Interviewer: The target is a YgdI/YgdR family lipoprotein from Zooshikellaceae. Its site consists mostly of strands and their adjoining loops, and the binder is an antibody Fv, numbered sequentially along each chain.

The target sequence is: MKQLFLVFSVAALLAGCSSPQVIKMKDGSTINTPDEVYFNEDTGFWEYEDTTGRLRTVNKDEIVTIDDL

The starting design is: VH: QVQLVESGGGVVRPGRSLRLSCAASGFTFSRYGMNWVRQAPGKGLEWVAYISSTGKRKYYRDSVKGRFTISRDDSKNTLYLQMNSLRTEDTAVYYCAREMAVPNPGSYPGPADPVWGLGTTVTVSS VL: DIVMTQSPLSLSVTPGEPASISCRSSQSLVNSAGENNLDWYLQKPGHSPQLLIYLASNRASGVPDRFSGSGSGTEYTLKISRVEAEDVGVYYCMQLANRPYTFGQGTKLEIK

This is the structural model for those sequences.
């Protein structure tokens, strides 16, 4: 039973894996995001979840690159 | 017109289940994270659950973990809250709320207003 | 969970006079970027909540400039420079520094 719980817990973690990324800004700064950055077509902004879990926006014209970590 | 409309509230006995729905219109529902927030009669606001725009991330307050399930159906523009094993302390008005995105420093002032529904009432009593 | 404590819980204000509401958190609300993850909401009688202030000091869209927020770390203040009749309702602070996000118990503002 304990080994089954451990296997199930590991599978659940893998199924919920994050997709960390890095945003390079025109001013040379970077933003490390714990999960994927996406474009919101309603707003015209790139969006990401910060480390507190809060949704943030970045202007598209301030971004140089968005890369996987 | 951006709108959120909750439904599915009612009067039930303890131990029963209800499913709340929140119908979204006037915006691209699949692009937004969503919250459930509740307010017991004469009491303050209490955050209940969150689901991200992709549905990959879900969070619950401790008192509802294992009993409530937040979900979304983007093809129907609808947010759900499945509430099982209801208790009298779950009696409240339940609001759905669209997550607000907050600008980074140096970004333009934020475009998204927070959007709240009018609420649906859940009463759990013997 | 982060406990949010508001004071006062009730306020009676003469129109045109200032009002001040404080909010304390059981732990710091500052993120790694130095931002204060504290929002203020107003719930008018019979309505759903509306956002007033985000990140401690930024007014939400359409919020009059008589509303201002300040503070850092564990102590935050909402100020109304000149209270108007439309400001009646219950004010909540909300922390968004850690999940689960939590509200203060509310401050009811009434007109004398």
């Amino acid at each position: 039973m304990k080994q089954l719980f451990l296997v199930f817990s590991v599978a659940a973690l893998l199924a919920g894996c994050s997709s960390p990324q890095v945003i390079k800004m025109k001013d040379g700064s970077t933003i490390n995001t714990p999960d994927e950055v996406y474009f919101n077509e309603d707003t015209g902004f790139w969006e990401y979840e910060d480390t507190t879990g809060r949704l943030r926006t970045v202007n598209k014209d301030e971004i140089v690159t968005i890369d996987d970590l | 017109q951006v709108q959120l409309v909750e439904s599915g509230g009612g009067v039930v006995r303890p131990g029963r289940s209800l499913r709340l729905s929140c119908a979204a219109s006037g915006f691209t529902f699949s692009r937004y994270g969503m919250n459930w927030v509740r307010q017991a009669p004469g009491k303050g606001l209490e955050w209940v659950a969150y689901i991200s725009s992709t549905g990959k991330r879900k969070y619950y307050r401790d008192s509802v973990k294992g009993r409530f399930t937040i979900s979304r159906d983007d093809s129907k523009n609808t947010l759900y809250l499945q509430m099982n094993s209801l208790r009298t302390e779950d009696t409240a008005v339940y609001y759905c709320a669209r997550e607000m995105a907050v600008p980074n420093p140096g970004s333009y002032p934020g475009p998204a207003d927070p959007v709240w529904g009018l609420g649906t009432t859940v009463t759990v009593s013997s | 969970d982060i406990v949010m404590t508001q004071s006062p819980l009730s306020l009676s204000v003469t129109p045109g006079e200032p009002a001040s509401i404080s909010c304390r958190s059981s732990q710091s609300l500052v993120n790694s970027a130095g931002e204060n993850n504290l929002d203020w909401y107003l719930q008018k009688p019979g309505h759903s909540p509306q956002l007033l202030i985000y990140l401690a000091s930024n007014r939400a869209s359409g919020v009059p400039d008589r509303f201002s927020g300040s503070g850092s770390g564990t102590e935050y203040t909402l100020k109304i420079s000149r209270v108007e009749a439309e400001d009646v309702g219950v004010y909540y602070c909300m922390q968004l520094a850690n999940r689960p996000y939590t509200f203060g118990q509310g401050t009811k503002l009434e007109i004398k």

How do they meet?

Designer: Every structure and binding effect here, however believable, is computed rather than measured. Heavy CDR-H3 pairs its backbone with the target strand at L55 and T57. Light D39 and E35 form salt bridges with target R54 and R56, while heavy CDR-H1 and CDR-H2 meet acidic target residues.

Interviewer: What does light L55I, in CDR-L2, do in the opening round?

Designer: It ranks level with the parent, meaning the best design so far. Leucine and its isomer both only graze target R54 and R56, so leucine stays.

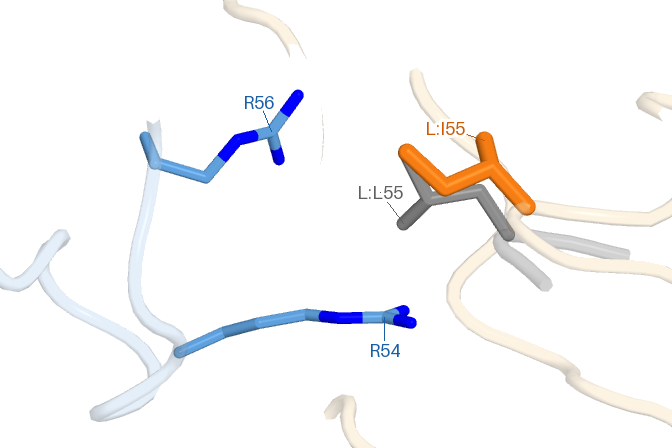
Light L55I is shown beside target R54 and R56, with the old side chain gray, the new one orange and target residues blue. Here and below, any dashes link polar atoms that lie close in one sampled model; the text follows the consensus of the predictions, so the two can differ.

Interviewer: And light L55E, at the same position?

Designer: That ranks lower. Glutamate gains a salt bridge with target R56, but backbone hydrogen bonds disappear between heavy V102 and P103 and that arginine, and between heavy Y108 and target N59. The new charge may draw R56 away from CDR-H3.

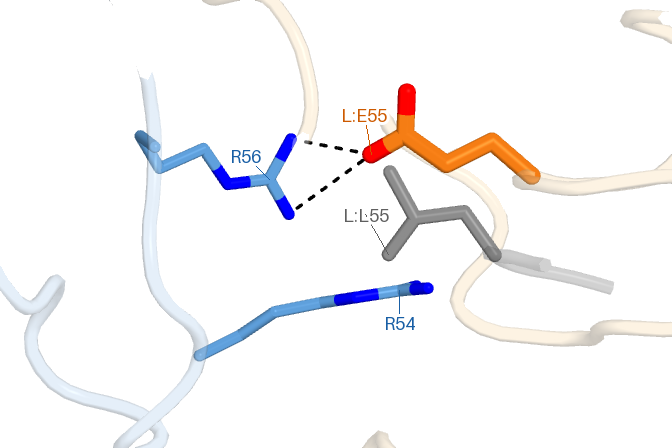
Light L55E is shown with target R54 and R56.

Interviewer: How does light N31H fare in CDR-L1?

Designer: The ranking hardly moves. Asparagine skims target D50, T52 and R56, whereas the histidine ring rests against T52. Light N37 gains a hydrogen bond to target R56, but heavy V102 and Y108 lose backbone hydrogen bonds, perhaps an even trade.

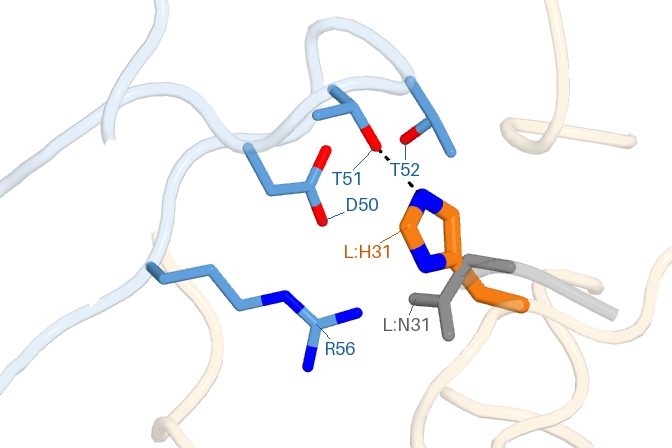
Light N31H appears with target D50, T51, T52 and R56.

Interviewer: What about an acid there, light N31D?

Designer: It ties with the parent. Aspartate forms a salt bridge with target R56 but also lies near the negative target D50, so attraction and repulsion may cancel. The same heavy-chain hydrogen bonds are lost as with histidine.

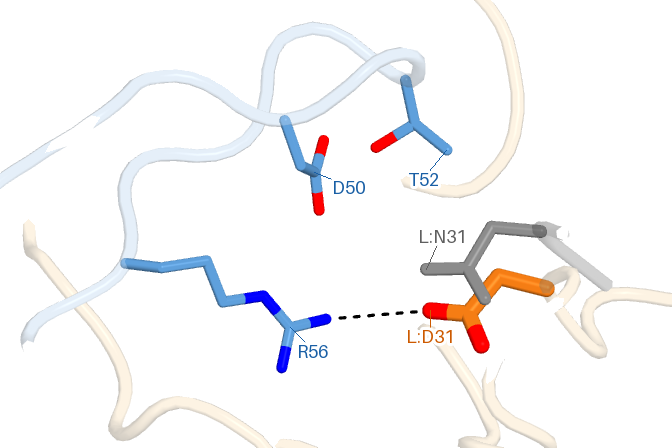
Light N31D is drawn with target D50, T52 and R56.

Interviewer: What happens with heavy K56M, in CDR-H2?

Designer: It is comparable by the score. Lysine only brushes target E36, and the uncharged methionine settles against target G16. Heavy Y32 gains a hydrogen bond to target N40, while the losses include heavy R31's salt bridge with target E41.

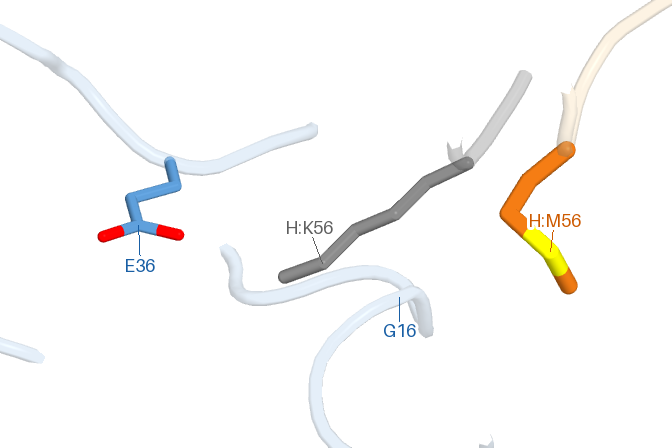
Heavy K56M is shown with target G16 and E36.

Interviewer: And heavy P103Q, within CDR-H3?

Designer: It ranks about the same. Proline's backbone hydrogen bond to target R56 goes, and glutamine finds no lasting partner. The binder shifts, with heavy T28 letting go of target D42 and heavy R31 switching from target E41 to E47. A similar rank can hide a different arrangement.

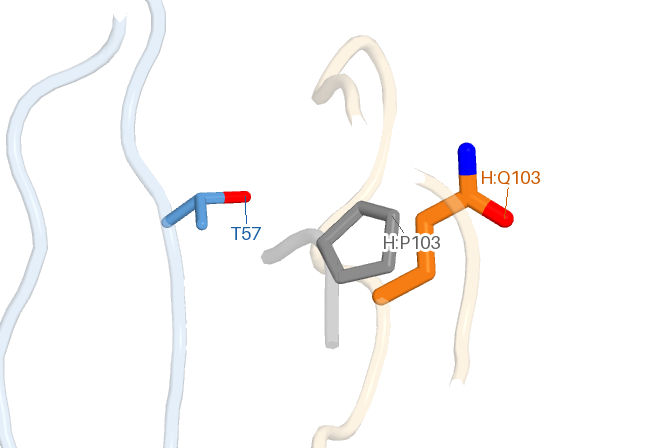
Heavy P103Q appears with target T57.

Interviewer: Further along that loop, what does heavy S107M do?

Designer: The design holds its place. Serine has little contact with the target, while the longer methionine lies against target V58, N59 and E62. That extra contact brings no clear benefit, and the starting design remains the parent.

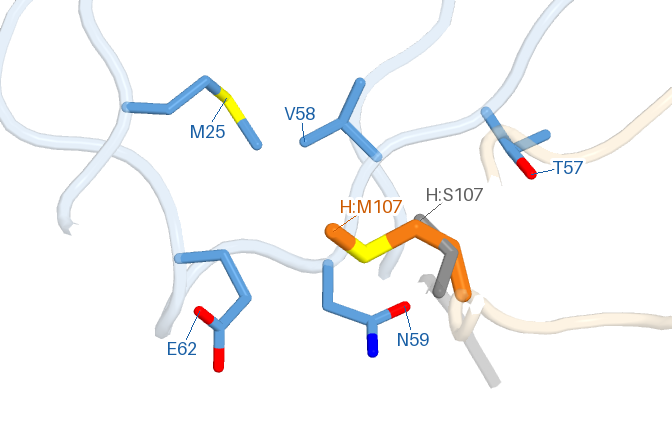
Heavy S107M is drawn with target M25, T57, V58, N59 and E62.

Interviewer: What about heavy V102T, also in CDR-H3?

Designer: There is no real change in rank. Threonine has much the same shape as valine, keeping the packing against target R54 and R56 and the backbone pairing with target L55 and T57. Its hydroxyl adds a hydrogen bond to R54, without evident reward.

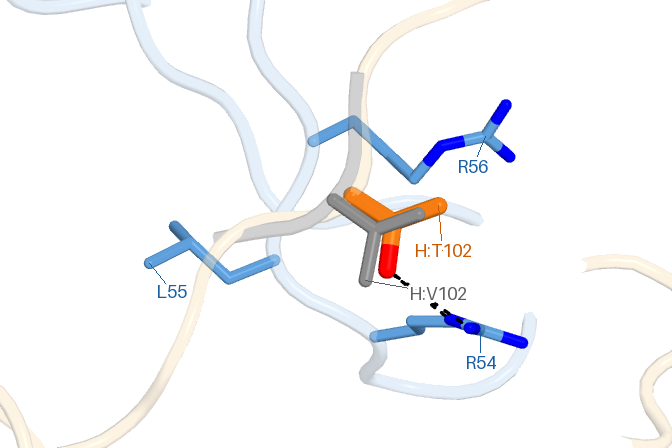
Heavy V102T is shown with target R54, L55 and R56.

Interviewer: How does the nearby substitution heavy N104A turn out?

Designer: It ranks higher and becomes the parent. Alanine gives up asparagine's hydrogen bond to target Y48, yet still sits against that ring and pairs with the backbone of target T57. A small nonpolar group may suit this spot better than an amide, which is costly to remove from water.

Elsewhere, heavy Y50 gains a hydrogen bond to target E49, heavy V102 loses its backbone bond to target R56, and heavy Y108's backbone bond moves from target N59 to E62.

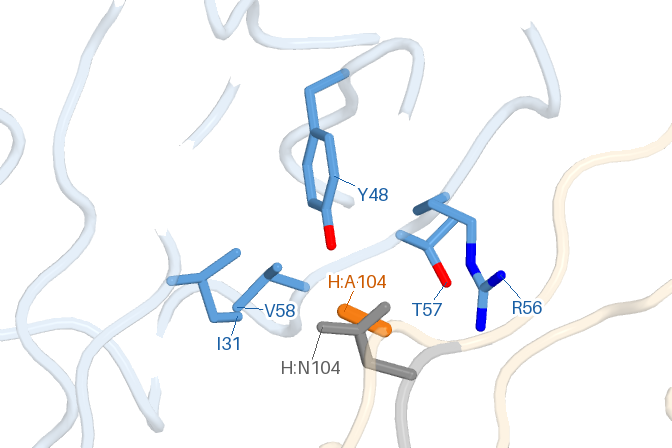
Heavy N104A appears with target I31, Y48, R56, T57 and V58.

Interviewer: With that alanine carried forward, what does heavy S53V do in CDR-H2?

Designer: It matches the new parent. Serine only grazes target Y38 in this parent, and valine has no consistent contact, so little seems to be at stake.

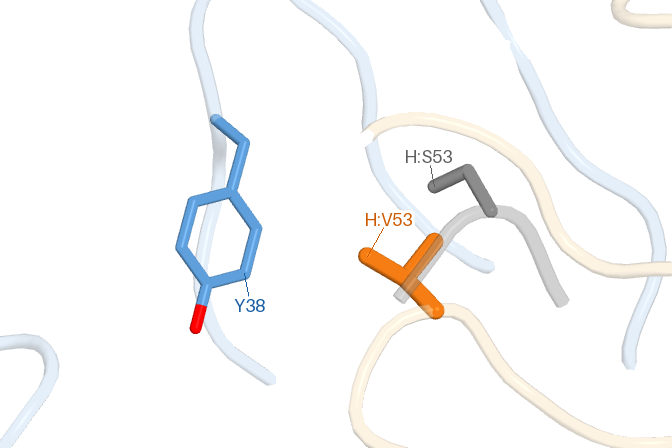
Heavy S53V is drawn with target Y38.

Interviewer: Back in CDR-H3, what about heavy V102H?

Designer: It is neither superior nor inferior by the score. Histidine loses valine's packing against target R54 and R56, and light D39 loses its salt bridge with R54. Backbone pairing with target L55 and T57 survives, as it does with threonine, suggesting that the main chain matters most here.

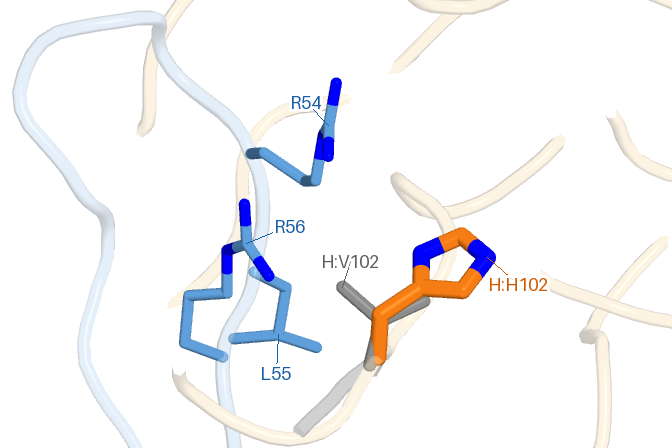
Heavy V102H is shown with target R54, L55 and R56.

Interviewer: And heavy S107Y?

Designer: That is inferior by the score. In this parent, serine hydrogen-bonds to target E62. Tyrosine instead lies against target M25 and E62 and bonds to target D27, while heavy Y108 loses its backbone bond to E62. Since methionine is tolerated in the earlier parent, disrupted bonding to E62 seems a likelier cause than size alone.

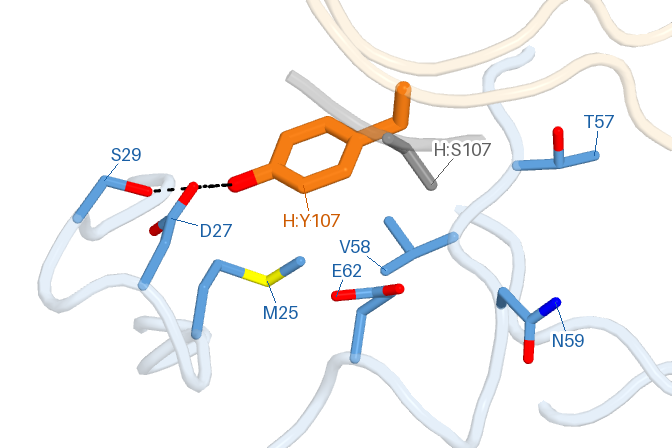
Heavy S107Y appears with target residues including M25, D27, N59 and E62.

Interviewer: What comes of heavy Y108T, next door?

Designer: It is superior by the score and is carried forward. Tyrosine offers just a backbone hydrogen bond to target E62. Threonine keeps it, nestles against E62 and adds hydrogen bonds to target N59 and E62. Its hydroxyl lies close to the backbone, which probably suits these nearby polar partners.

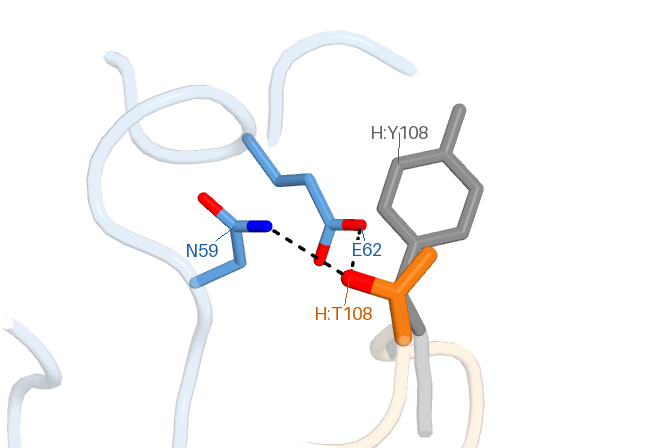
Heavy Y108T is drawn with target N59 and E62.

Interviewer: On that parent, how does heavy M100Q fare, earlier in CDR-H3?

Designer: The rank is essentially unchanged. Methionine skims target L55, and the more polar glutamine skims R54 and L55. Neither engages the target closely.

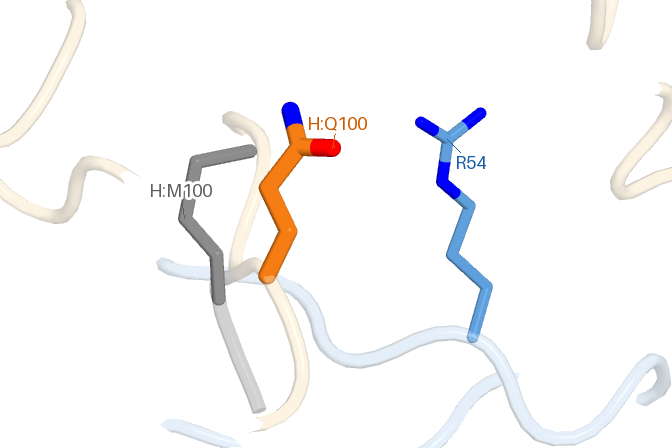
Heavy M100Q is shown with target R54.

Interviewer: And the neighbouring heavy A101K?

Designer: This one ranks lower. Alanine rests on target L55. Lysine keeps that contact, reaches target T57 and forms a salt bridge with target E47. However, heavy V102 loses its packing against target R54, and backbone hydrogen bonds go between heavy T28 and target D42 and between light Y101 and R54. Accommodating the long, charged side chain may unsettle the wider interface.

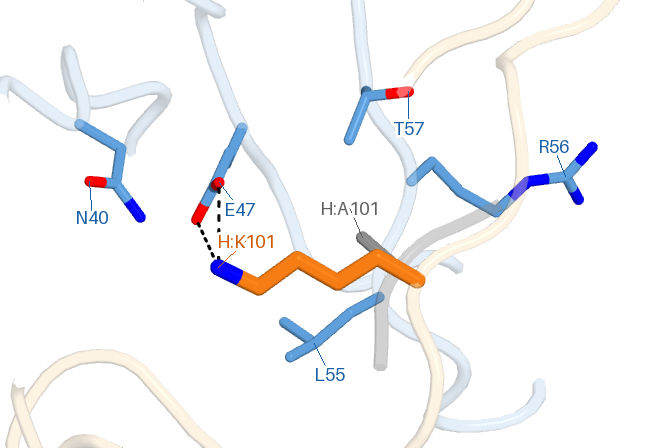
Heavy A101K appears with target N40, E47, L55, R56 and T57.

Interviewer: What does heavy R57N do in CDR-H2?

Designer: It comes out about even. Arginine forms salt bridges with target D35 and E49, while the shorter, neutral asparagine scarcely reaches E49. The contacts do not explain why that loss costs so little.

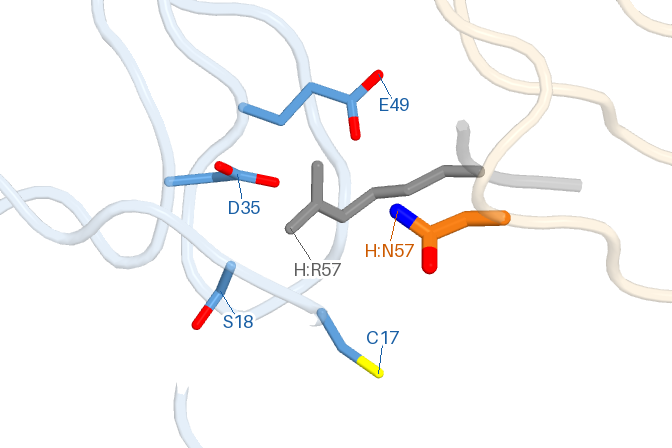
Heavy R57N is drawn with target C17, S18, D35 and E49.

Interviewer: How about light A97L, in CDR-L3?

Designer: It ranks alongside the parent. Either side chain makes only glancing contact with target T52. Hydrogen bonds to the target backbone around D50, T52 and G53 rearrange, with no apparent net gain.

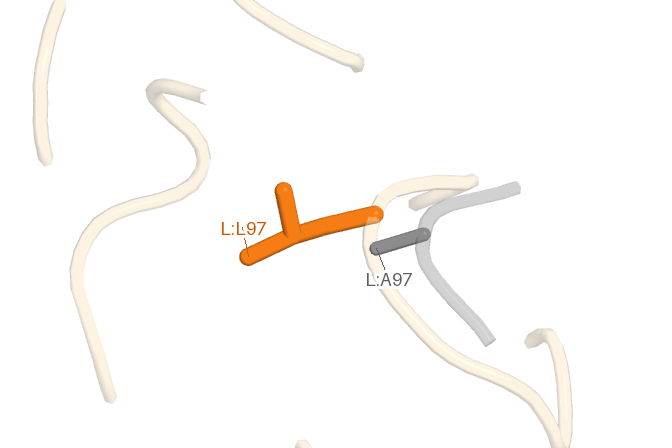
Light A97L is shown with no target residue near enough to draw.

Interviewer: And heavy A104N, restoring the original residue?

Designer: It ranks far lower. Asparagine regains the hydrogen bond to target Y48, touches target V58 and keeps the backbone pairing with target T57, but heavy T108 no longer presses against target E62. Both comparisons favor alanine, possibly because the amide is costly to bury or alters how the loop sits. The contacts alone do not account for so large a drop.

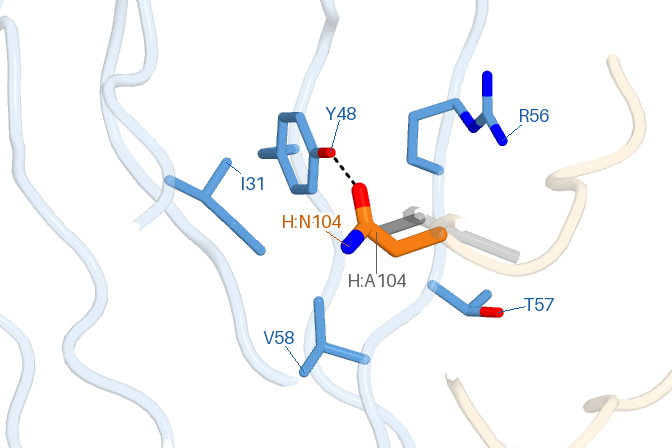
Heavy A104N appears with target I31, Y48, R56, T57 and V58.

Interviewer: Which design is best overall?

Designer: The one carrying heavy N104A and Y108T. It ranks far higher than the start, and its interface is predicted with moderate confidence.

Its sequence is: VH: QVQLVESGGGVVRPGRSLRLSCAASGFTFSRYGMNWVRQAPGKGLEWVAYISSTGKRKYYRDSVKGRFTISRDDSKNTLYLQMNSLRTEDTAVYYCAREMAVPAPGSTPGPADPVWGLGTTVTVSS VL: DIVMTQSPLSLSVTPGEPASISCRSSQSLVNSAGENNLDWYLQKPGHSPQLLIYLASNRASGVPDRFSGSGSGTEYTLKISRVEAEDVGVYYCMQLANRPYTFGQGTKLEIK

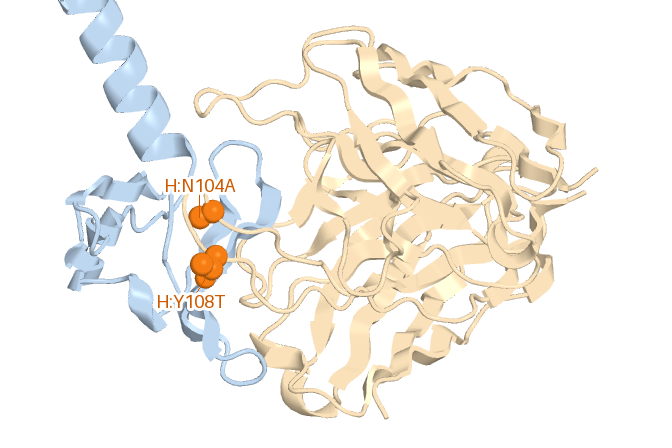
The whole final complex is shown with the target pale blue, the binder pale orange and the side chains that differ from the start as orange spheres.

Interviewer: So what does this target want from a binder?

Designer: The predictions favor a CDR-H3 whose backbone, at heavy 102 and 104, pairs with target L55 and T57. Heavy 102 accepts valine, threonine or histidine. Around it they favor small side chains: alanine at heavy 101 against target L55, alanine at heavy 104 against target Y48, and serine and threonine at heavy 107 and 108, bonding to target N59 and E62.

On the flanks, acidic light E35 and D39 meet target R56 and R54, heavy T28 and Y32 hydrogen-bond to target D42, and basic heavy R31 and R57 meet target acids, although several of these contacts can go without a fall in rank.

The predictions argue against asparagine at heavy 104 above all, and also against lysine at heavy 101, tyrosine at heavy 107 and glutamate at light 55. Each adds a hydrogen bond or salt bridge while existing CDR-H3 contacts are lost, so the favored approach is to preserve that loop's fit before adding anything to it.